Design review of a nanobody against an ErfK/YbiS/YcfS/YnhG family protein

The target was a bacterial ErfK/YbiS/YcfS/YnhG family protein.

Target sequence: MQINISFKKQQLDVLGDDGALLASYAVSTALNGPGEQKDSGCTPRGAHIVRAKIGAGAAPYTVFRGRRPTGEIWTPELAAHYPGRDWILTRILWLSGCEPGFNRLGQVDSMQRYIYIHGTPDTELMGVAASHGCVRMRNTDVIALFDLVPVGTPVWLEDDTARD

Starting nanobody, numbered sequentially rather than by an antibody scheme: EVQLVESGGGLVQPGGSLTLSCAASGFTFSLNYMAWYRQAPGKKRELVAGIAINGGSRYMDSVKGRFTISRDNAKNSVYLQMNSLRAEDTAVYYCATALVYLGNADFVWGQGTLVTVSS

This is the structural model for those sequences.
């Protein structure tokens, strides 16, 4: 199976080995658009894999920092106390690039930039680019994705915007 | 054993065309991303084009519109059609793939094929 993420559609598709569509989810990628540079705030393009999965068995809305649960559960009340806080919730699928010199090694390494697929507060819009680099999903969707795909699953981040 | 064997390089005049081929063996070709890289003398090896498992492709800006990557899963082969060649396209061209193993991607290269663009 493989994951295809469309920047234009803001959509994550899970495809079987025969190309059959197994699942489709709305996502939110970087506000700054596609890009691979460290500190750009862009979502990297091209061939990746699911390098690691974090948060198996965690309650929905579990808050993560540094790839570890903080002990917090996201609620609208908690979020009101920390306006502007970047929330990583529920599950993490950590991505690694497969293209040395483009999205792997040096200043363009997706893994070292901590590019995740992860859950986000229910108040965030999906289907629009609004993150700081990661691929954001609704919490129910990221749980379903996490349970569906193993470590090593290929991920294609397709730059299908007008920026060839 | 994984092998990538490039062919089709040679001497060509500016504005000419070449087709590079890469024969792959030792892995499940249809389930792997494939790419072409190149290395000009004194330069770093750079990604030229990549083709996803689903057939989606990407290109470096300087070759977009001139080069086309394609794959034939029945022949375990990836191709690079190079048109409107320029002197700056002179390089050794390498076929490449990333093999996924235990949550890592190990990068594999072929031996390369030389393309020289000169009048």
């Amino acid at each position: 199976m493989q994951i295809n993420i469309s920047f234009k559609k803001q959509q994550l598709d899970v495809l079987g080995d025969d190309g059959a569509l197994l699942a489709s989810y709305a996502v939110s990628t970087a506000l700054n658009g596609p890009g691979e540079q460290k500190d750009s705030g862009c979502t990297p393009r091209g061939a990746h894999i699911v390098r690691a999965k974090i948060g198996a068995g965690a309650a929905p809305y579990t808050v993560f920092r540094g790839r570890r649960p903080t002990g917090e559960i996201w609620t609208p009340e908690l979020a009101a106390h920390y306006p502007g806080r970047d929330w990583i919730l529920t599950r993490i699928l950590w991505l690694s690039g497969c293209e040395p010199g483009f999205n792997r090694l040096g200043q363009v390494d997706s893994m070292q930039r901590y590019i995740y697929i992860h859950g986000t507060p229910d108040t965030e819009l999906m289907g629009v680019a609004a993150s700081h680099g990661c691929v954001r999903m609704r919490n129910t969707d990221v749980i379903a994705l996490f349970d569906l795909v193993p470590v090593g699953t290929p991920v294609w981040l397709e730059d299908d915007t007008a920026r060839d | 054993e994984v092998q990538l064997v490039e062919s089709g390089g040679g001497l060509v005049q500016p504005g000419g065309s070449l087709t590079l081929s890469c024969a792959a063996s030792g892995f499940t070709f249809s389930l792997n991303y494939m790419a072409w890289y190149r290395q000009a003398p004194g330069k770093k090896r750079e990604l030229v084009a990549g083709i996803a498992i689903n057939g989606g492709s990407r290109y470096m800006d300087s070759v977009k519109g001139r080069f086309t990557i394609s794959r034939d899963n029945a022949k375990n082969s990836v191709y690079l059609q190079m048109n409107s060649l320029r002197a700056e396209d002179t390089a050794v061209y390498y076929c490449a793939t990333a093999l996924v193993y235990l949550g890592n991607a190990d990068f594999v290269w072929g031996q390369g094929t030389l393309v020289t663009v000169s009048s």

All structures and binding outcomes described here were predicted by computation, and none was measured in an experiment.

The first candidate changed R to T at position 58, in CDR2, where the arginine formed a salt bridge with target E99 and lay against target F102 and W156. This variant was predicted to bind far more weakly than the starting design, which remained the reference. It could not be placed on the target with confidence. Threonine is short and neutral, so it probably could neither pair with the acid nor cover the two aromatic rings.

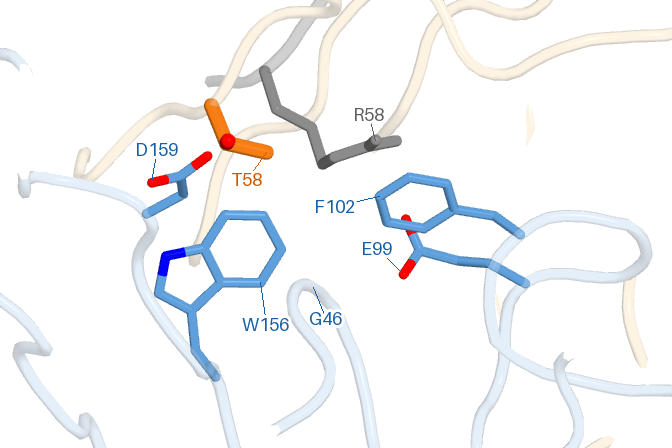
R to T at position 58, with the old side chain in gray, the new one in orange and target residues, including E99, F102 and W156, in blue. Only one of the repeated predictions is pictured each time, with dashes for its possible hydrogen bonds; the text goes by what most predictions agree on, which may be fewer bonds.

The second candidate changed L to K at position 31, in CDR1, where the leucine rested against target D17. After this change, the binder was expected to bind more tightly. The lysine formed a salt bridge with D17, and a positive charge presumably suited that carboxylate better than a hydrocarbon did. This design became the reference.

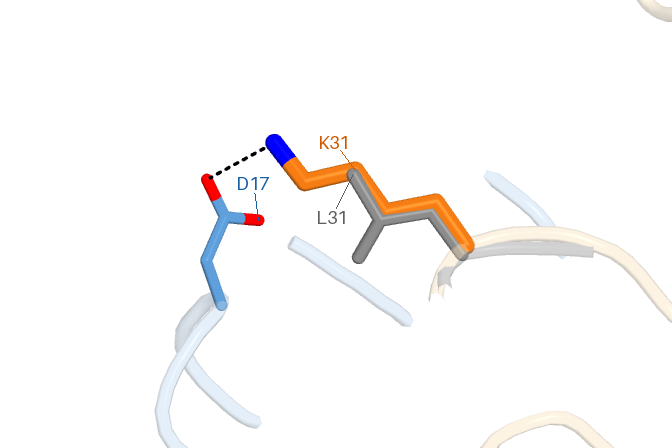
L to K at position 31, beside target D17.

With K31 in place, the next change was A to V at position 98, a CDR3 residue in contact with target C98. In the prediction, it made the nanobody bind far worse, and it was dropped. The valine still touched C98, and binder K31 even gained some packing against target D17, so the contacts did not explain the loss. A branched side chain may have been too bulky for the space.

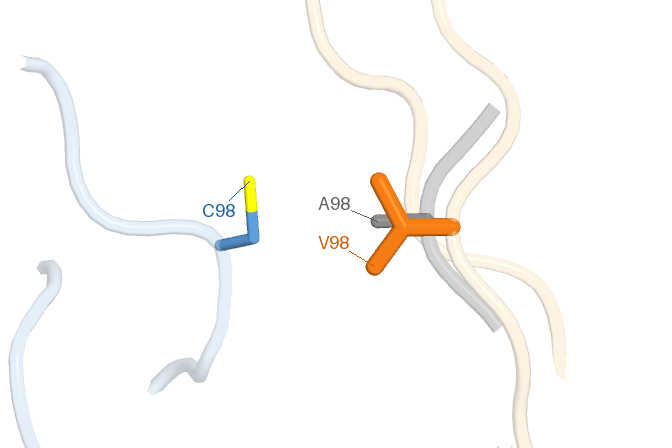
A to V at position 98, beside target C98.

Another candidate changed A to G at position 98, removing the methyl group next to target C98. The computed result was a large loss in affinity, so the alanine stayed. No reliable binding arrangement emerged. Glycine probably gave up a small, useful contact while making the base of CDR3 more flexible.

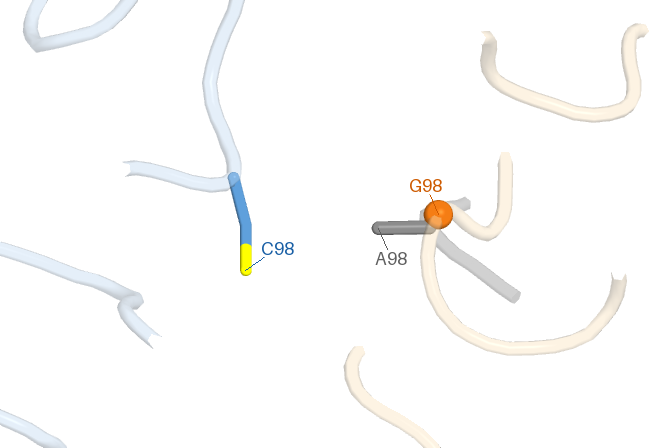
A to G at position 98, with target C98.

Further along CDR3 came A to D at position 105, where the alanine's backbone was hydrogen-bonded to target R104. I read the prediction as a large loss for binding, and the reference stood. The variant had no dependable pose from which to take contacts. Although an acid near an arginine can look attractive, the original bond used the main chain, and a carboxylate here may have had to shed water without reaching a partner.

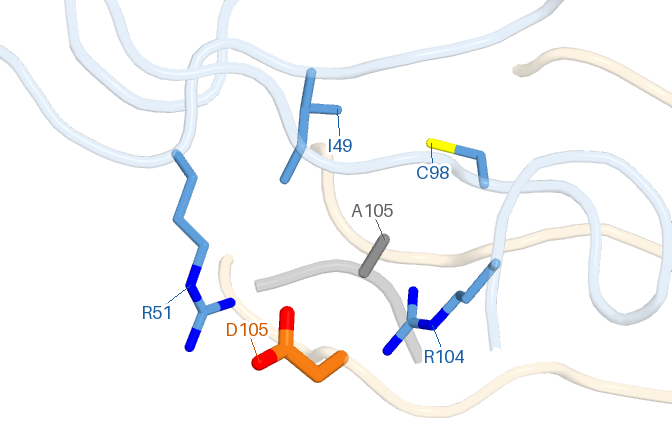
A to D at position 105, laid onto the earlier design's pose, with target I49, R51, C98 and R104.

The next candidate changed K to Y at position 31, replacing the lysine that paired with target D17. The tyrosine variant was predicted to show weaker binding than the reference, and K31 was kept. Tyrosine lay against D17 without a salt bridge, much as leucine had. Together, the three residues suggested that charge mattered more than contact area at this position.

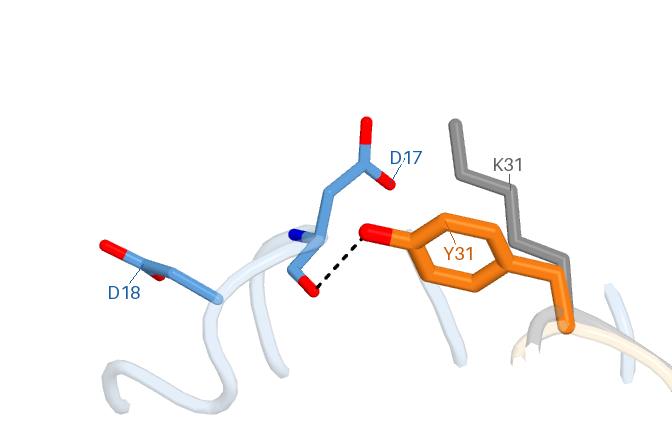
K to Y at position 31, near target D17 and D18.

Back in CDR3, G to Y at position 103 replaced a glycine whose backbone made a hydrogen bond to target R51. After this change, the modelled binder held on far more loosely, and the candidate was set aside. The tyrosine touched target V151, but the bond to R51 was gone. In the binder's framework, Y37 also lost its packing against target P100, as did L47 against target E99. Making room for the ring probably disturbed how the whole nanobody sat.

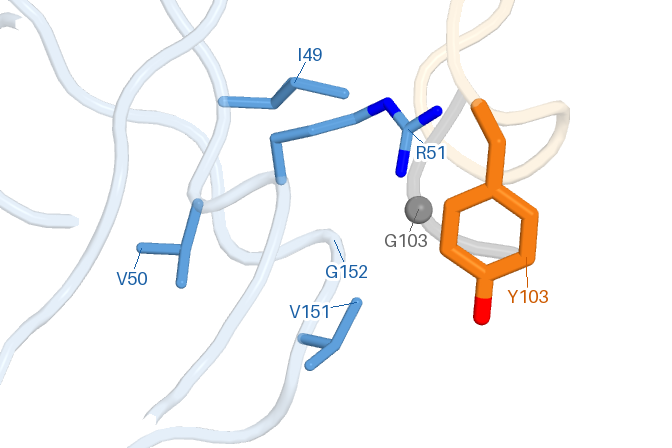
G to Y at position 103, with target I49, V50, R51, V151 and G152.

The following candidate changed G to L at position 103, again starting from the glycine bonded to target R51. This was computed to make binding far worse, and the glycine was retained. The backbone bond survived, but binder L47 came away from target E99 and binder V100 from target G152. Keeping that bond was therefore not enough, and the loop may have needed a shape that glycine adopts most easily.

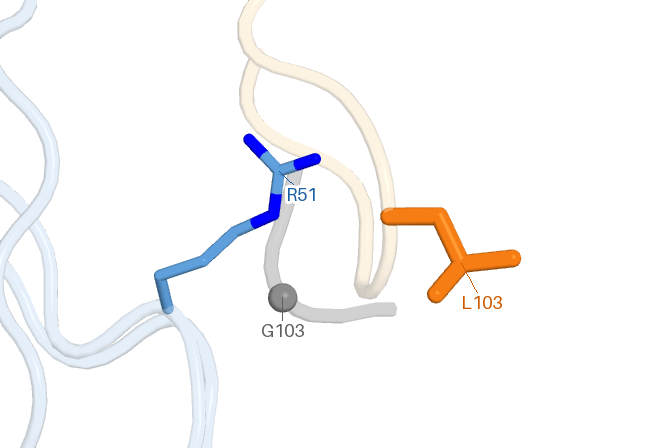
G to L at position 103, with the old binder laid onto the new pose beside target R51.

In CDR1, Y to R at position 33 replaced a tyrosine that sat against target A47, E99 and W156 and was hydrogen-bonded to E99. The predicted outcome was a large drop in affinity, which left the reference unchanged. The nanobody took a different pose, in which the arginine formed a salt bridge with target E99 and touched target F102. That ion pair apparently could not make up for the ring's fit against A47 and W156.

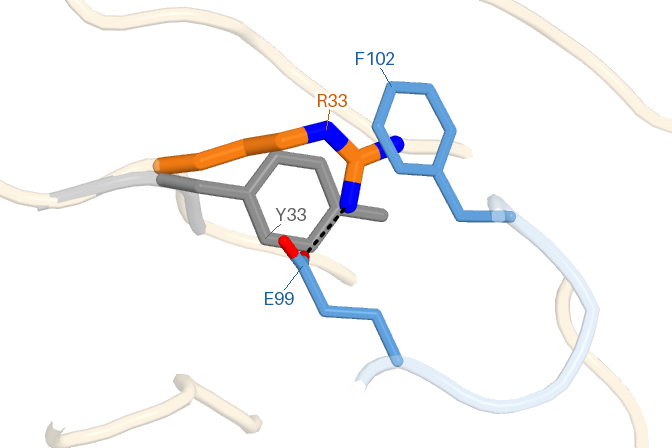
Y to R at position 33, with the old binder laid onto the new pose beside target E99 and F102.

In CDR2, A to V at position 52 enlarged a residue that lay against target W156. As I read the prediction, this was a major setback for binding, and it was not carried forward. The valine still met W156, but binder Y33 lost its contact with that ring, binder I53 left target P154, and the salt bridge from binder K31 to target D17 broke. The extra bulk probably acted as a wedge, holding its neighbours off the target.

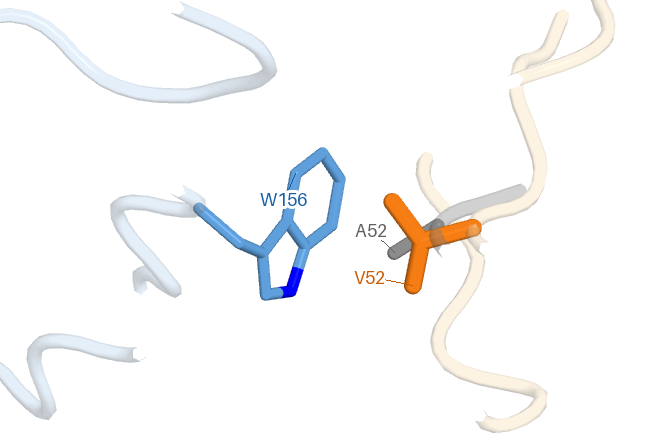
A to V at position 52, beside target W156.

Next came G to Q at position 103, which put a flexible polar side chain where the backbone bonded to target R51. The glutamine variant was expected to bind much more weakly than the reference and was discarded. Its placement on the target was uncertain. With aromatic, aliphatic and polar replacements all faring badly, limited room or backbone geometry seemed a likelier cause than side-chain chemistry.

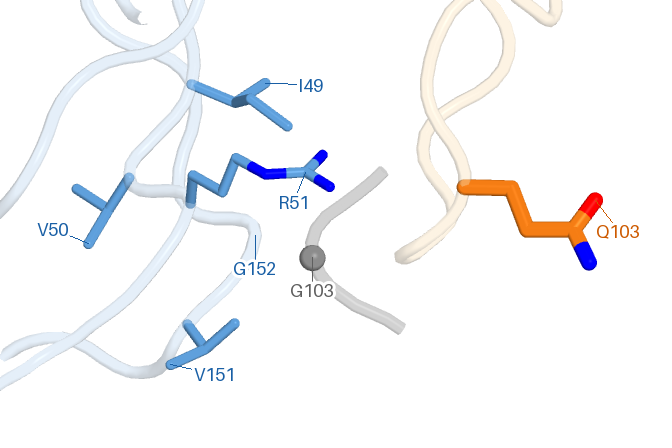
G to Q at position 103, laid onto the earlier design's pose, with target I49, V50, R51, V151 and G152.

One residue earlier in CDR3, L to G at position 102 removed a side chain that had no consistent contact with the target. After this change, the binder was predicted to bind more tightly. The glycine only grazed target V151 and G152, which hardly accounted for the gain. It may have let the loop settle more comfortably while removing an unused hydrophobic group. The design with K31 and G102 became the reference.

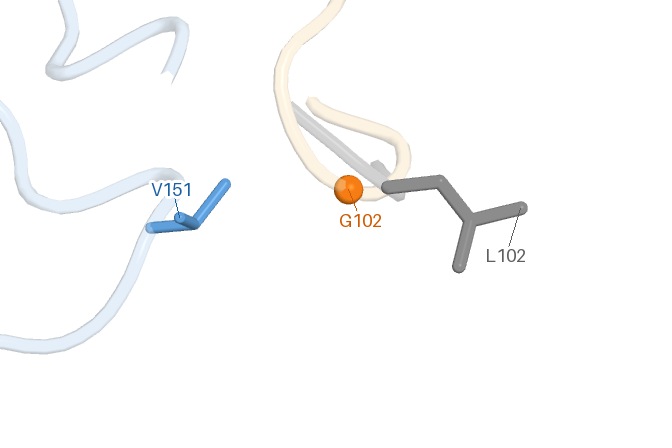
L to G at position 102, near target V151.

On that background, A to I at position 98 again replaced the alanine touching target C98. The change made modelled binding far worse and was not kept. Isoleucine maintained the contact, so the contacts alone gave no explanation. Taken with valine and glycine, the result suggested a space sized for about one methyl group.

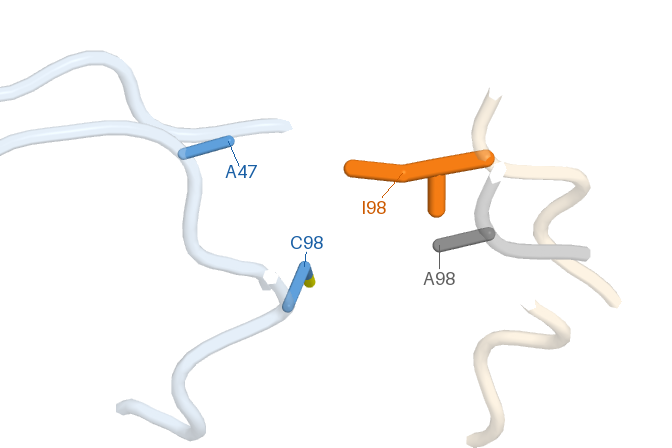
A to I at position 98, with target A47 and C98.

Another CDR3 candidate changed V to N at position 100, where the valine lay against target I49 and G152. Computed affinity was about the same, and the reference kept its valine. The asparagine touched G152 but no longer I49. Either that hydrophobic contact contributed little, or something not evident in the contacts offset its loss.

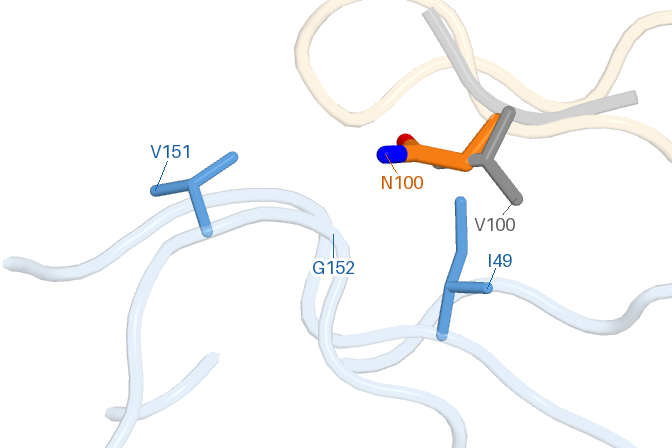
V to N at position 100, with target I49, V151 and G152.

In CDR2, R to K at position 58 replaced the arginine that paired with target E99 and leaned on target F102 and W156. I took the prediction as a gain for binding. The lysine kept the salt bridge and both aromatic contacts, and it also packed against E99. Unlike threonine, it preserved a positive charge on a long chain, and its smaller tip may have fitted more closely than arginine's. This candidate became the reference.

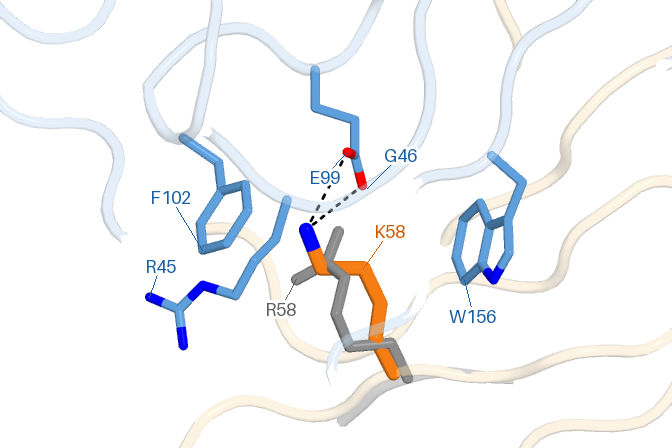
R to K at position 58, with target R45, G46, E99, F102 and W156.

The best design overall combined L to K at position 31, L to G at position 102 and R to K at position 58. It was predicted to bind far better than the starting nanobody, and its interface was modelled with confidence.

Final sequence: EVQLVESGGGLVQPGGSLTLSCAASGFTFSKNYMAWYRQAPGKKRELVAGIAINGGSKYMDSVKGRFTISRDNAKNSVYLQMNSLRAEDTAVYYCATALVYGGNADFVWGQGTLVTVSS

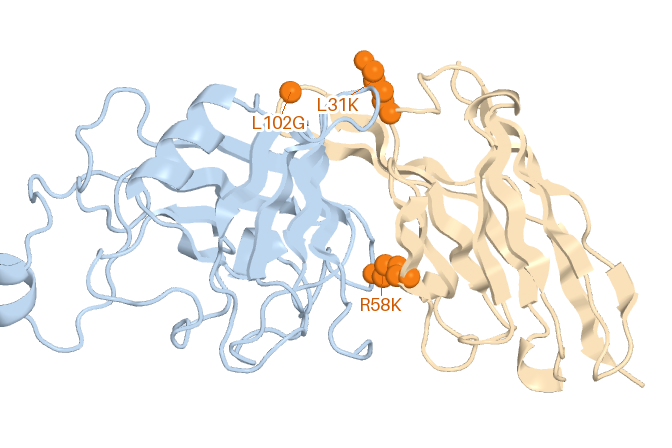
The whole final complex, with the target in pale blue, the binder in pale orange and the side chains that differ from the start as orange spheres.

For this target, the predictions favored positive side chains opposite two acids: binder K31 at target D17, and binder K58 at target E99, where its long chain also lay against F102 and W156. They favored keeping binder Y33, which combined ring packing on target A47 and W156 with a hydrogen bond to E99. Elsewhere they preferred small residues, with alanine at binder positions 52, 98 and 105 and glycine at 102 and 103, while position 100 accepted either valine or asparagine.

Other binder residues contributed contacts but were never varied, so their preferences remained unknown. Y37 and F107 met target P100, L47 met target F102, and I53 met target Q2 and P154. Hydrogen bonds joined the backbone of binder N54 to target Q2, and binder N104 to target R51.

The predictions argued against added bulk at binder positions 52, 98 and 103, glycine at 98, aspartate at 105 and neutral residues at 31 or 58. They also argued against trading the ring at 33 for arginine, even though that change made a salt bridge.